# Reading a Nanobody Interface on a Bacterial Thioesterase

The target was a bacterial thioesterase, or possibly one domain of it, and the binder was a nanobody. Every structure and every binding outcome described here was computed; nothing was measured.

Target sequence: MNSSPTTMPFQAYEAVVSDDWIDLNDHLNARYYGDLIYQAHELLSVRLGFDQAYVDATQHSKVVAESHLRYEREIRRGARIGVRSWLLAVDDKRLHFAHELLDLTGGFRAAFAEQLDLHVDLTARRVAPMPVALRDRLAALAETGRVAAGAAALPVGGAVRGVTI

Starting nanobody: QVQLVETGGGLVQAGGSLRLSCVASGGISSFRDMGWFRQAPGKERDFVAGINLKLRITYYQDSVKGRFTISRDNAKNTVYLQMNSLKPEDTAVYYCKAADGPLEGGYNSYDVWGRGTLVTVSS

Here is the predicted structure of the unmutated complex.
Amino acid sequence: MNSSPTTMPFQAYEAVVSDDWIDLNDHLNARYYGDLIYQAHELLSVRLGFDQAYVDATQHSKVVAESHLRYEREIRRGARIGVRSWLLAVDDKRLHFAHELLDLTGGFRAAFAEQLDLHVDLTARRVAPMPVALRDRLAALAETGRVAAGAAALPVGGAVRGVTI
Amino acid sequence: QVQLVETGGGLVQAGGSLRLSCVASGGISSFRDMGWFRQAPGKERDFVAGINLKLRITYYQDSVKGRFTISRDNAKNTVYLQMNSLKPEDTAVYYCKAADGPLEGGYNSYDVWGRGTLVTVSS
């Protein structure tokens, strides 16, 4: 299985706004902003090691505990869009993320999100610590994520209960 | 009640192309994502490509990016995998999967697998 090393920010995909997503004001319906960001979150999660093999082997995964989405600018019909994502912090049970929804046609950020996930035991249906090797690898990656987020001047802080470093 | 049926497998020479189809009998309204996995002899079943049905965002295993394209038919309950520049390493049984969430890494309340279609790539 070939995979590229994960770098921060993670760029999961680009897309063109579909006519099906347009509201009465000829802009991307606000309901899709979260869906577009969450798709990138899922793709990043797989790259971090939360893939089907992990679930099958451990019966563990991660789930969303908190999210905060700020709608910053409207996205017009036909715009080319993308999402950039950062892993910012990890402890034994928690993962803190940031995401930007970008209008690539207009050259601006249209939305910003912070998200807190919890590592869970799917069988017991409760929060559980990550294996130490996974936690340590992700913590190292999160350090690069914080550096990249600082270089991008992301407005991170206070929106969700983040992991304290 | 939903059944997934794959077609389009077969024997092809390296560098060739095949197009796989997956038809979802009973409709796709219960599913968020559909896609393809493959299993080579003696190997685990591996993710290949997926599509979010509503958003039409596609995603791929790194080894197939640029060579494979997943798509859906807007008018039918069908998802396709166009496989170009095939290599002997692509030889596998290809399985269609449909799920009410992500194809990997999640806990889905409902997912369905097809029976598979064999793709053999000869040198």

The site posed a mixed chemical problem. Its helices offered nonpolar side chains (Trp21, Leu36, Leu43, Val46, Val55) interspersed with acids (Asp20, Asp35, Glu42) and one base, Arg47. Asp51 and Leu122 lay on nearby loops. A binder had to cover the greasy patches while matching the charges.

In the starting model, the nanobody's Arg32 (CDR1) formed a salt bridge with target Glu42. From CDR2, Leu55, Ile57 and Tyr59 packed on the helices and a neighboring strand. In CDR3, Glu104 packed on Val46 and Gln52 but sat near the like-charged Asp51, while Tyr107 packed on Leu122. Each candidate below was compared with the best design so far, beginning with this one.

## 1. L55Y/E104H

The first candidate joined a CDR2 substitution, L55Y, to a CDR3 substitution, E104H. Together they were predicted to impair binding, so the starting design was kept. Tyr55 held Leu55's packing on Trp21, Tyr32 and Asp35, and added Leu36, Gln39 and a hydrogen bond to Asp35. His104 still packed on Val46 but lost Gln52. That loss may have mattered, though the pair cannot be separated.

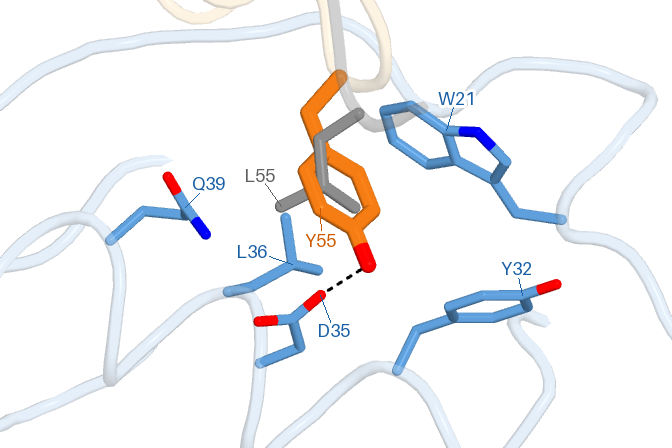
L55Y beside target residues Trp21, Tyr32, Asp35, Leu36 and Gln39, with the old side chain gray, the new one orange and the target's residues blue. Each close-up shows one of several predicted models, with close polar atoms joined by dashes; some don't hold up in repeat predictions, and the text doesn't count them.

## 2. G105A/Y107M

Two CDR3 substitutions, G105A and Y107M, were predicted to improve binding, and both were carried forward. Gly105 had made backbone hydrogen bonds to target Gln52 and Ser61; Ala105 made only slight contact with Val46 and Gln52. A backbone hydrogen bond between Glu104 and Gln52 appeared instead, perhaps offsetting part of the loss. Met107 kept Tyr107's packing on Leu122 and added Ser61. These contacts do not show which substitution helped.

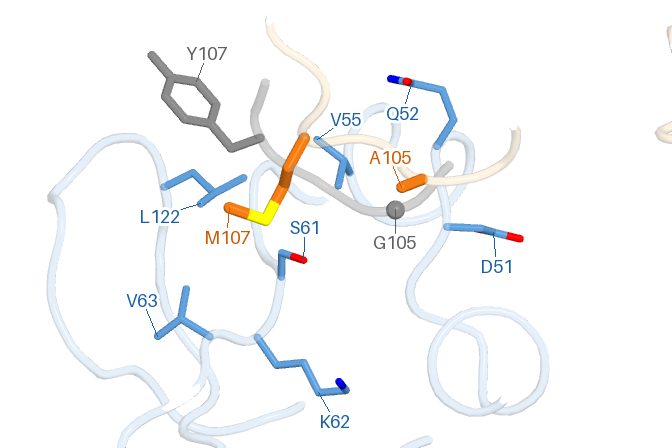
G105A and Y107M near target residues Asp51, Gln52, Val55, Ser61 and Leu122.

## 3. E104L/Y110R

Next came E104L and Y110R, both in CDR3. Binding was again predicted to improve, and this pair joined the best design so far. Leu104 kept Glu104's packing on Val46 and its backbone hydrogen bond with Gln52. A nonpolar side chain probably suits Val46 better than a charged one. Neither Tyr110 nor Arg110 held a steady target contact, so any contribution from Y110R is unexplained. Nearby, Ala105 gained packing on Asp51, and Met107 lost Ser61.

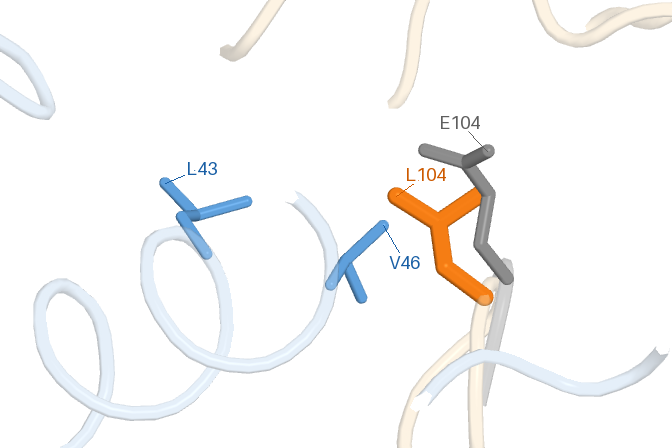
E104L beside target residues Leu43 and Val46.

## 4. P102Y/L104W

This candidate placed two large aromatics in CDR3 through P102Y and L104W. Binding was predicted to be greatly impaired, and neither was kept. Yet contacts grew: Tyr102 kept Pro102's packing on Glu42, adding Val46 and a hydrogen bond to the backbone of Phe50, while Trp104 reached Leu43 and Asp51 as well as Val46 and kept the backbone bond with Gln52. Crowding from the added bulk is a possible cause, but the contacts do not show it.

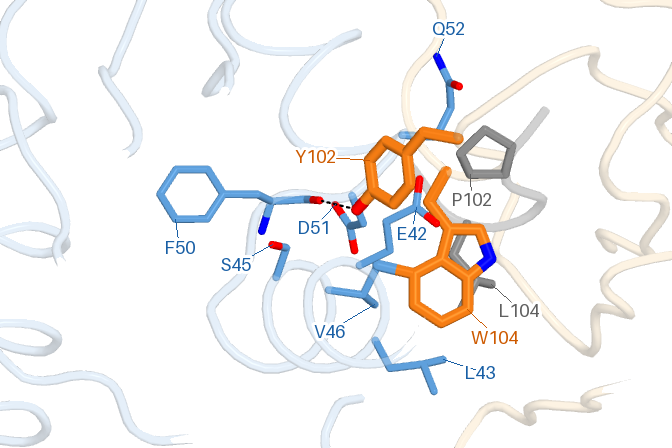
P102Y and L104W among target residues Glu42, Leu43, Val46, Phe50, Asp51 and Gln52.

## 5. R56L/G106A

Here R56L in CDR2 was combined with G106A in CDR3. No real change in binding was predicted, and the best design so far stood. Arg56 had formed a salt bridge with target Asp20; uncharged Leu56 could not, and only grazed Ser18. Meanwhile Ala106 made a backbone hydrogen bond to Gln52, where Gly106 had made only slight contact. The gain may have balanced the loss, or both may have counted for little.

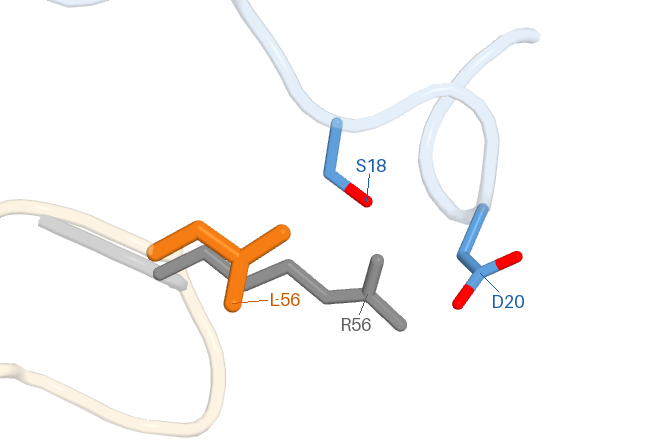
R56L near target residues Ser18 and Asp20.

## 6. R56K

R56K was tested alone, and predicted binding stayed about the same. The best design so far kept its arginine. Lys56 retained the salt bridge with target Asp20, as might be expected when one positive side chain replaces another.

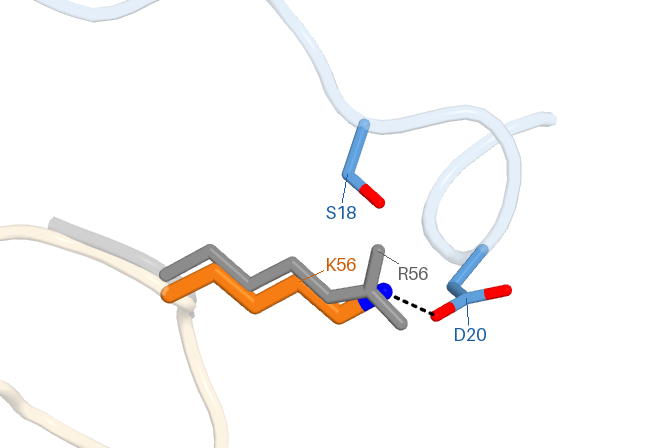
R56K near target residues Ser18 and Asp20.

## 7. Y59W/G106R

With Y59W in CDR2 and G106R in CDR3, binding was predicted to be greatly impaired, and both were dropped. Trp59 still packed on target Leu43, as Tyr59 had, and Arg106 touched Gln52 and Val55 only lightly. Elsewhere, Met107 lost its packing on Leu122, and the binder's Asp33 came close to the target's Glu42. Repulsion between those two negative charges may have contributed, but neither substitution can be singled out.

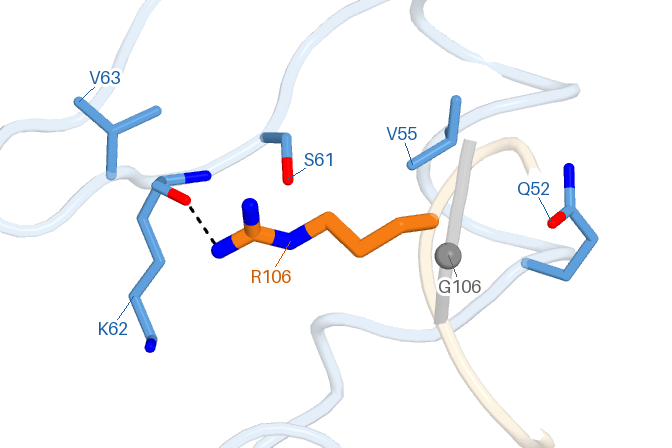
G106R near target residues Gln52, Val55 and Ser61.

## 8. K54Q

K54Q, a lone CDR2 substitution, was predicted to leave binding essentially unchanged, so it was not adopted. Lys54 and Gln54 both made only slight contact with target Trp21, which may be why losing the charge cost little. Small rearrangements followed: Leu104 gained packing on Met1, Met107 on Ser61 and Asp62 on Asn2, while Ala105 lost Asp51.

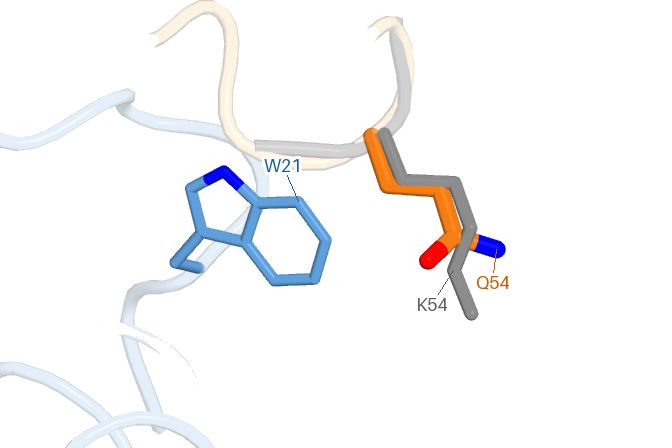
K54Q beside target residue Trp21.

## 9. Y59A

Y59A, made alone, was predicted to impair binding greatly, and Tyr59 stayed. Ala59 still packed on target Leu43, but the whole pose shifted. Leu104 lost its backbone hydrogen bond with Gln52, and Ala105 lost its packing on Asp51. Alanine is far smaller than tyrosine, and probably filled too little space to hold the original arrangement.

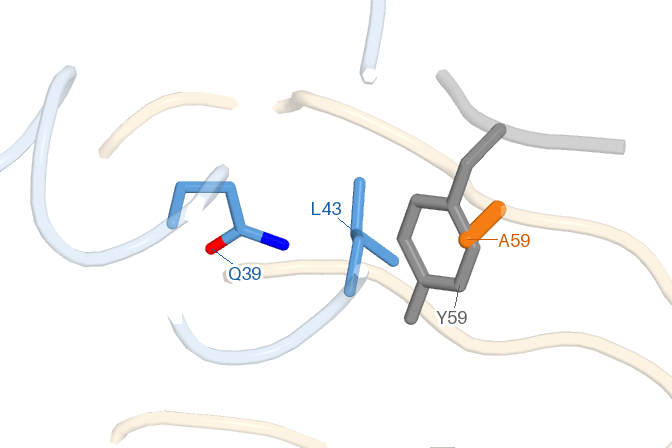
Y59A beside target residues Gln39 and Leu43.

## 10. R32F

In CDR1, R32F alone was predicted to impair binding, and it was set aside. Arg32's salt bridge with target Glu42 disappeared; Phe32 merely brushed Tyr38. Lys54 formed a new salt bridge with Asp35, and Leu55 gained packing on Leu36, but these did not make up the difference. An uncharged ring cannot replace a positive charge facing an acid, which likely explains the result.

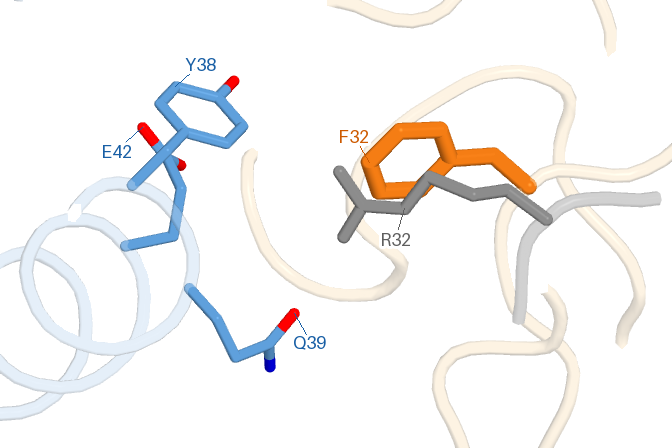
R32F near target residues Tyr38, Gln39 and Glu42.

## 11. M107Y

M107Y, again a single substitution, was predicted to improve binding and was carried forward, restoring the starting design's tyrosine. Met107 and Tyr107 both packed on target Val55 and Leu122, so the listed contacts do not explain the gain. It does suggest that Y107M was not what helped in candidate 2, though the surrounding loop had changed by now.

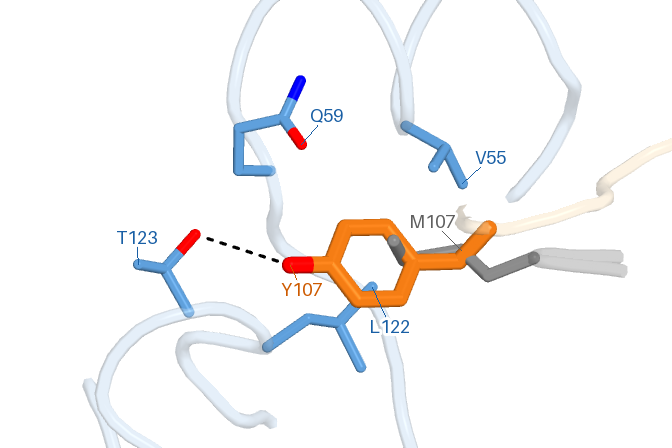
M107Y near target residues Val55, Gln59, Leu122 and Thr123.

## 12. L55N/L104Y

L55N and L104Y altered CDR2 and CDR3 together. A large loss of binding was predicted, and neither was retained. Asn55 exchanged Leu55's packing on target Asp35 for a hydrogen bond to Gln39. Tyr104 packed on Val46 and Arg47, but its backbone bond with Gln52 was lost, as was Gly106's, and the pose shifted. Replacing two nonpolar side chains with more polar ones may have weakened the predicted fit.

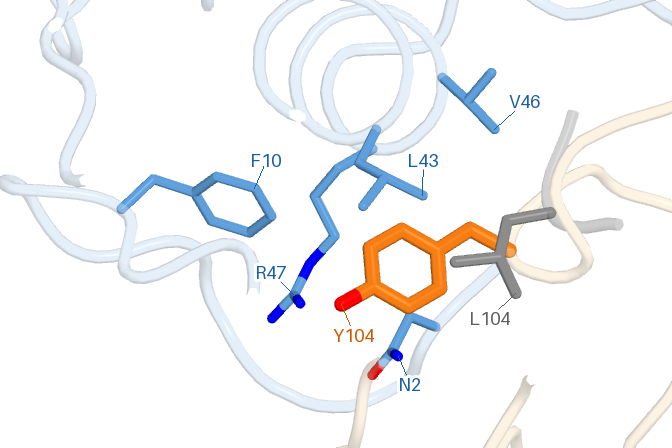
L104Y near target residues Leu43, Val46 and Arg47, with the old binder laid onto the new pose.

## 13. K97H/Y107S

Both substitutions here, K97H and Y107S, lay in CDR3. Binding was predicted to be greatly impaired, leaving the best design so far in place. Ser107 had no steady contact, whereas Tyr107 had packed on target Val55 and Leu122. Lys97 had barely reached Gln52, and His97 held nothing steadily. The small, polar serine is the likelier culprit, but the two were not tested apart.

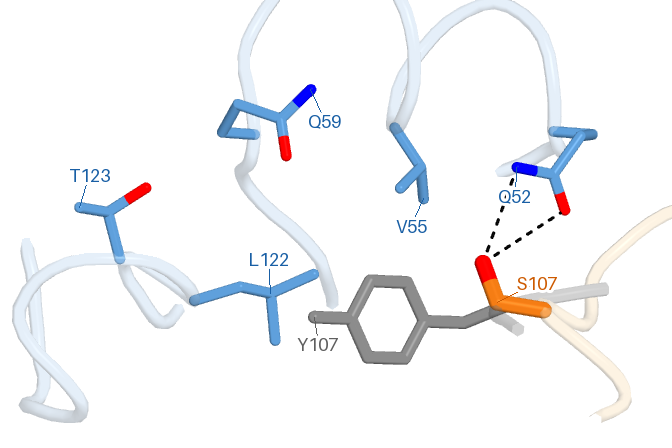
Y107S near target residues Gln52, Val55, Gln59, Leu122 and Thr123.

## 14. R32Q/L55I

R32Q was paired with L55I, and the prediction was a large loss of binding; neither was kept. Ile55 packed more widely than Leu55, on target Trp21, Tyr32 and Leu36 as well as Asp35. However, neutral Gln32 lost the salt bridge with Glu42 and barely touched it. Asp62's salt bridge with Arg47 also vanished, as did Tyr107's packing on Val55. The missing charge at position 32 probably contributed, while the effect of L55I remains unclear.

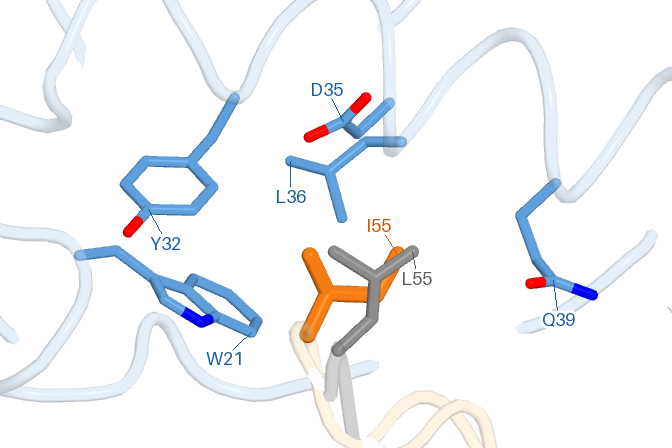
L55I among target residues Trp21, Tyr32, Asp35, Leu36 and Gln39.

## 15. I57D/L104Y

I57D in CDR2 accompanied L104Y in CDR3. Binding was predicted to be greatly impaired, and the best design so far was unchanged. Ile57 had packed on target Tyr13, Leu36 and Gln39, and Leu104 on Val46. The new model was too uncertain for its contacts to be read. A charged aspartate is probably a poor substitute for isoleucine in a largely nonpolar setting, though L104Y may share the blame.

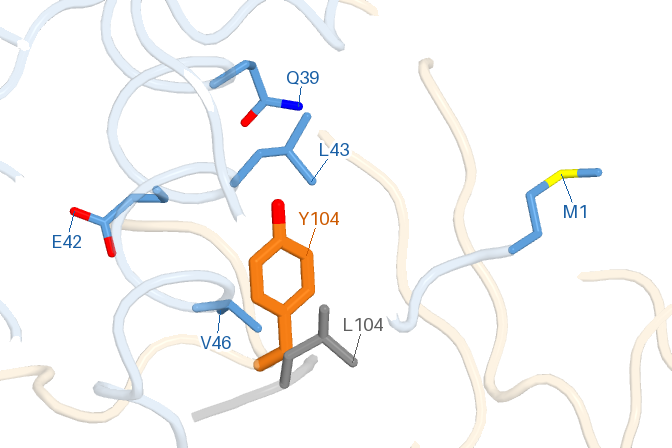
L104Y near target residues Met1, Gln39, Glu42, Leu43 and Val46.

## The final design

The best design overall was the one reached with M107Y. It differed from the start by E104L, G105A and Y110R, and was predicted to bind far better.

Final nanobody: QVQLVETGGGLVQAGGSLRLSCVASGGISSFRDMGWFRQAPGKERDFVAGINLKLRITYYQDSVKGRFTISRDNAKNTVYLQMNSLKPEDTAVYYCKAADGPLLAGYNSRDVWGRGTLVTVSS

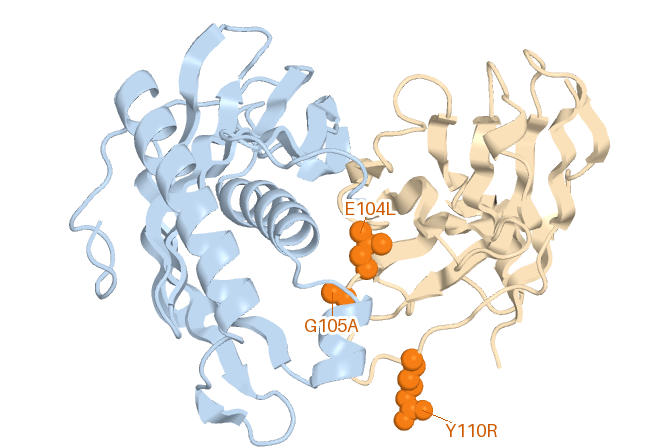
The whole final complex, with the target pale blue, the binder pale orange and the side chains that differ from the start shown as orange spheres.

## What this target wants from a binder

The predictions favored a positive charge at position 32, facing Glu42: phenylalanine alone was worse, and glutamine failed in company. They favored tyrosine at 59, against Leu43. Alanine there was costly by itself; tryptophan failed only alongside G106R. Tyrosine also suited 107, over Val55 and Leu122, where methionine was predicted to be weaker and serine did badly in a pair.

At 104, leucine against Val46 was the best choice seen, while histidine, tryptophan and tyrosine all appeared in losing pairs. Leucine at 55 and isoleucine at 57 were likewise never bettered, but their replacements were never tested alone. Alanine at 105 arrived in a winning pair, so its credit is probable rather than proven.

Positions 54 and 56 were more forgiving: K54Q and R56K changed little, and neither did R56L beside G106A. Asp62, modelled in a salt bridge with Arg47, was never varied.

The predictions therefore favor keeping the charge pairing at Glu42 and the nonpolar and aromatic packing along the helices. They caution against shrinking Tyr59, and against assuming that a candidate with more contacts will also be predicted to bind better.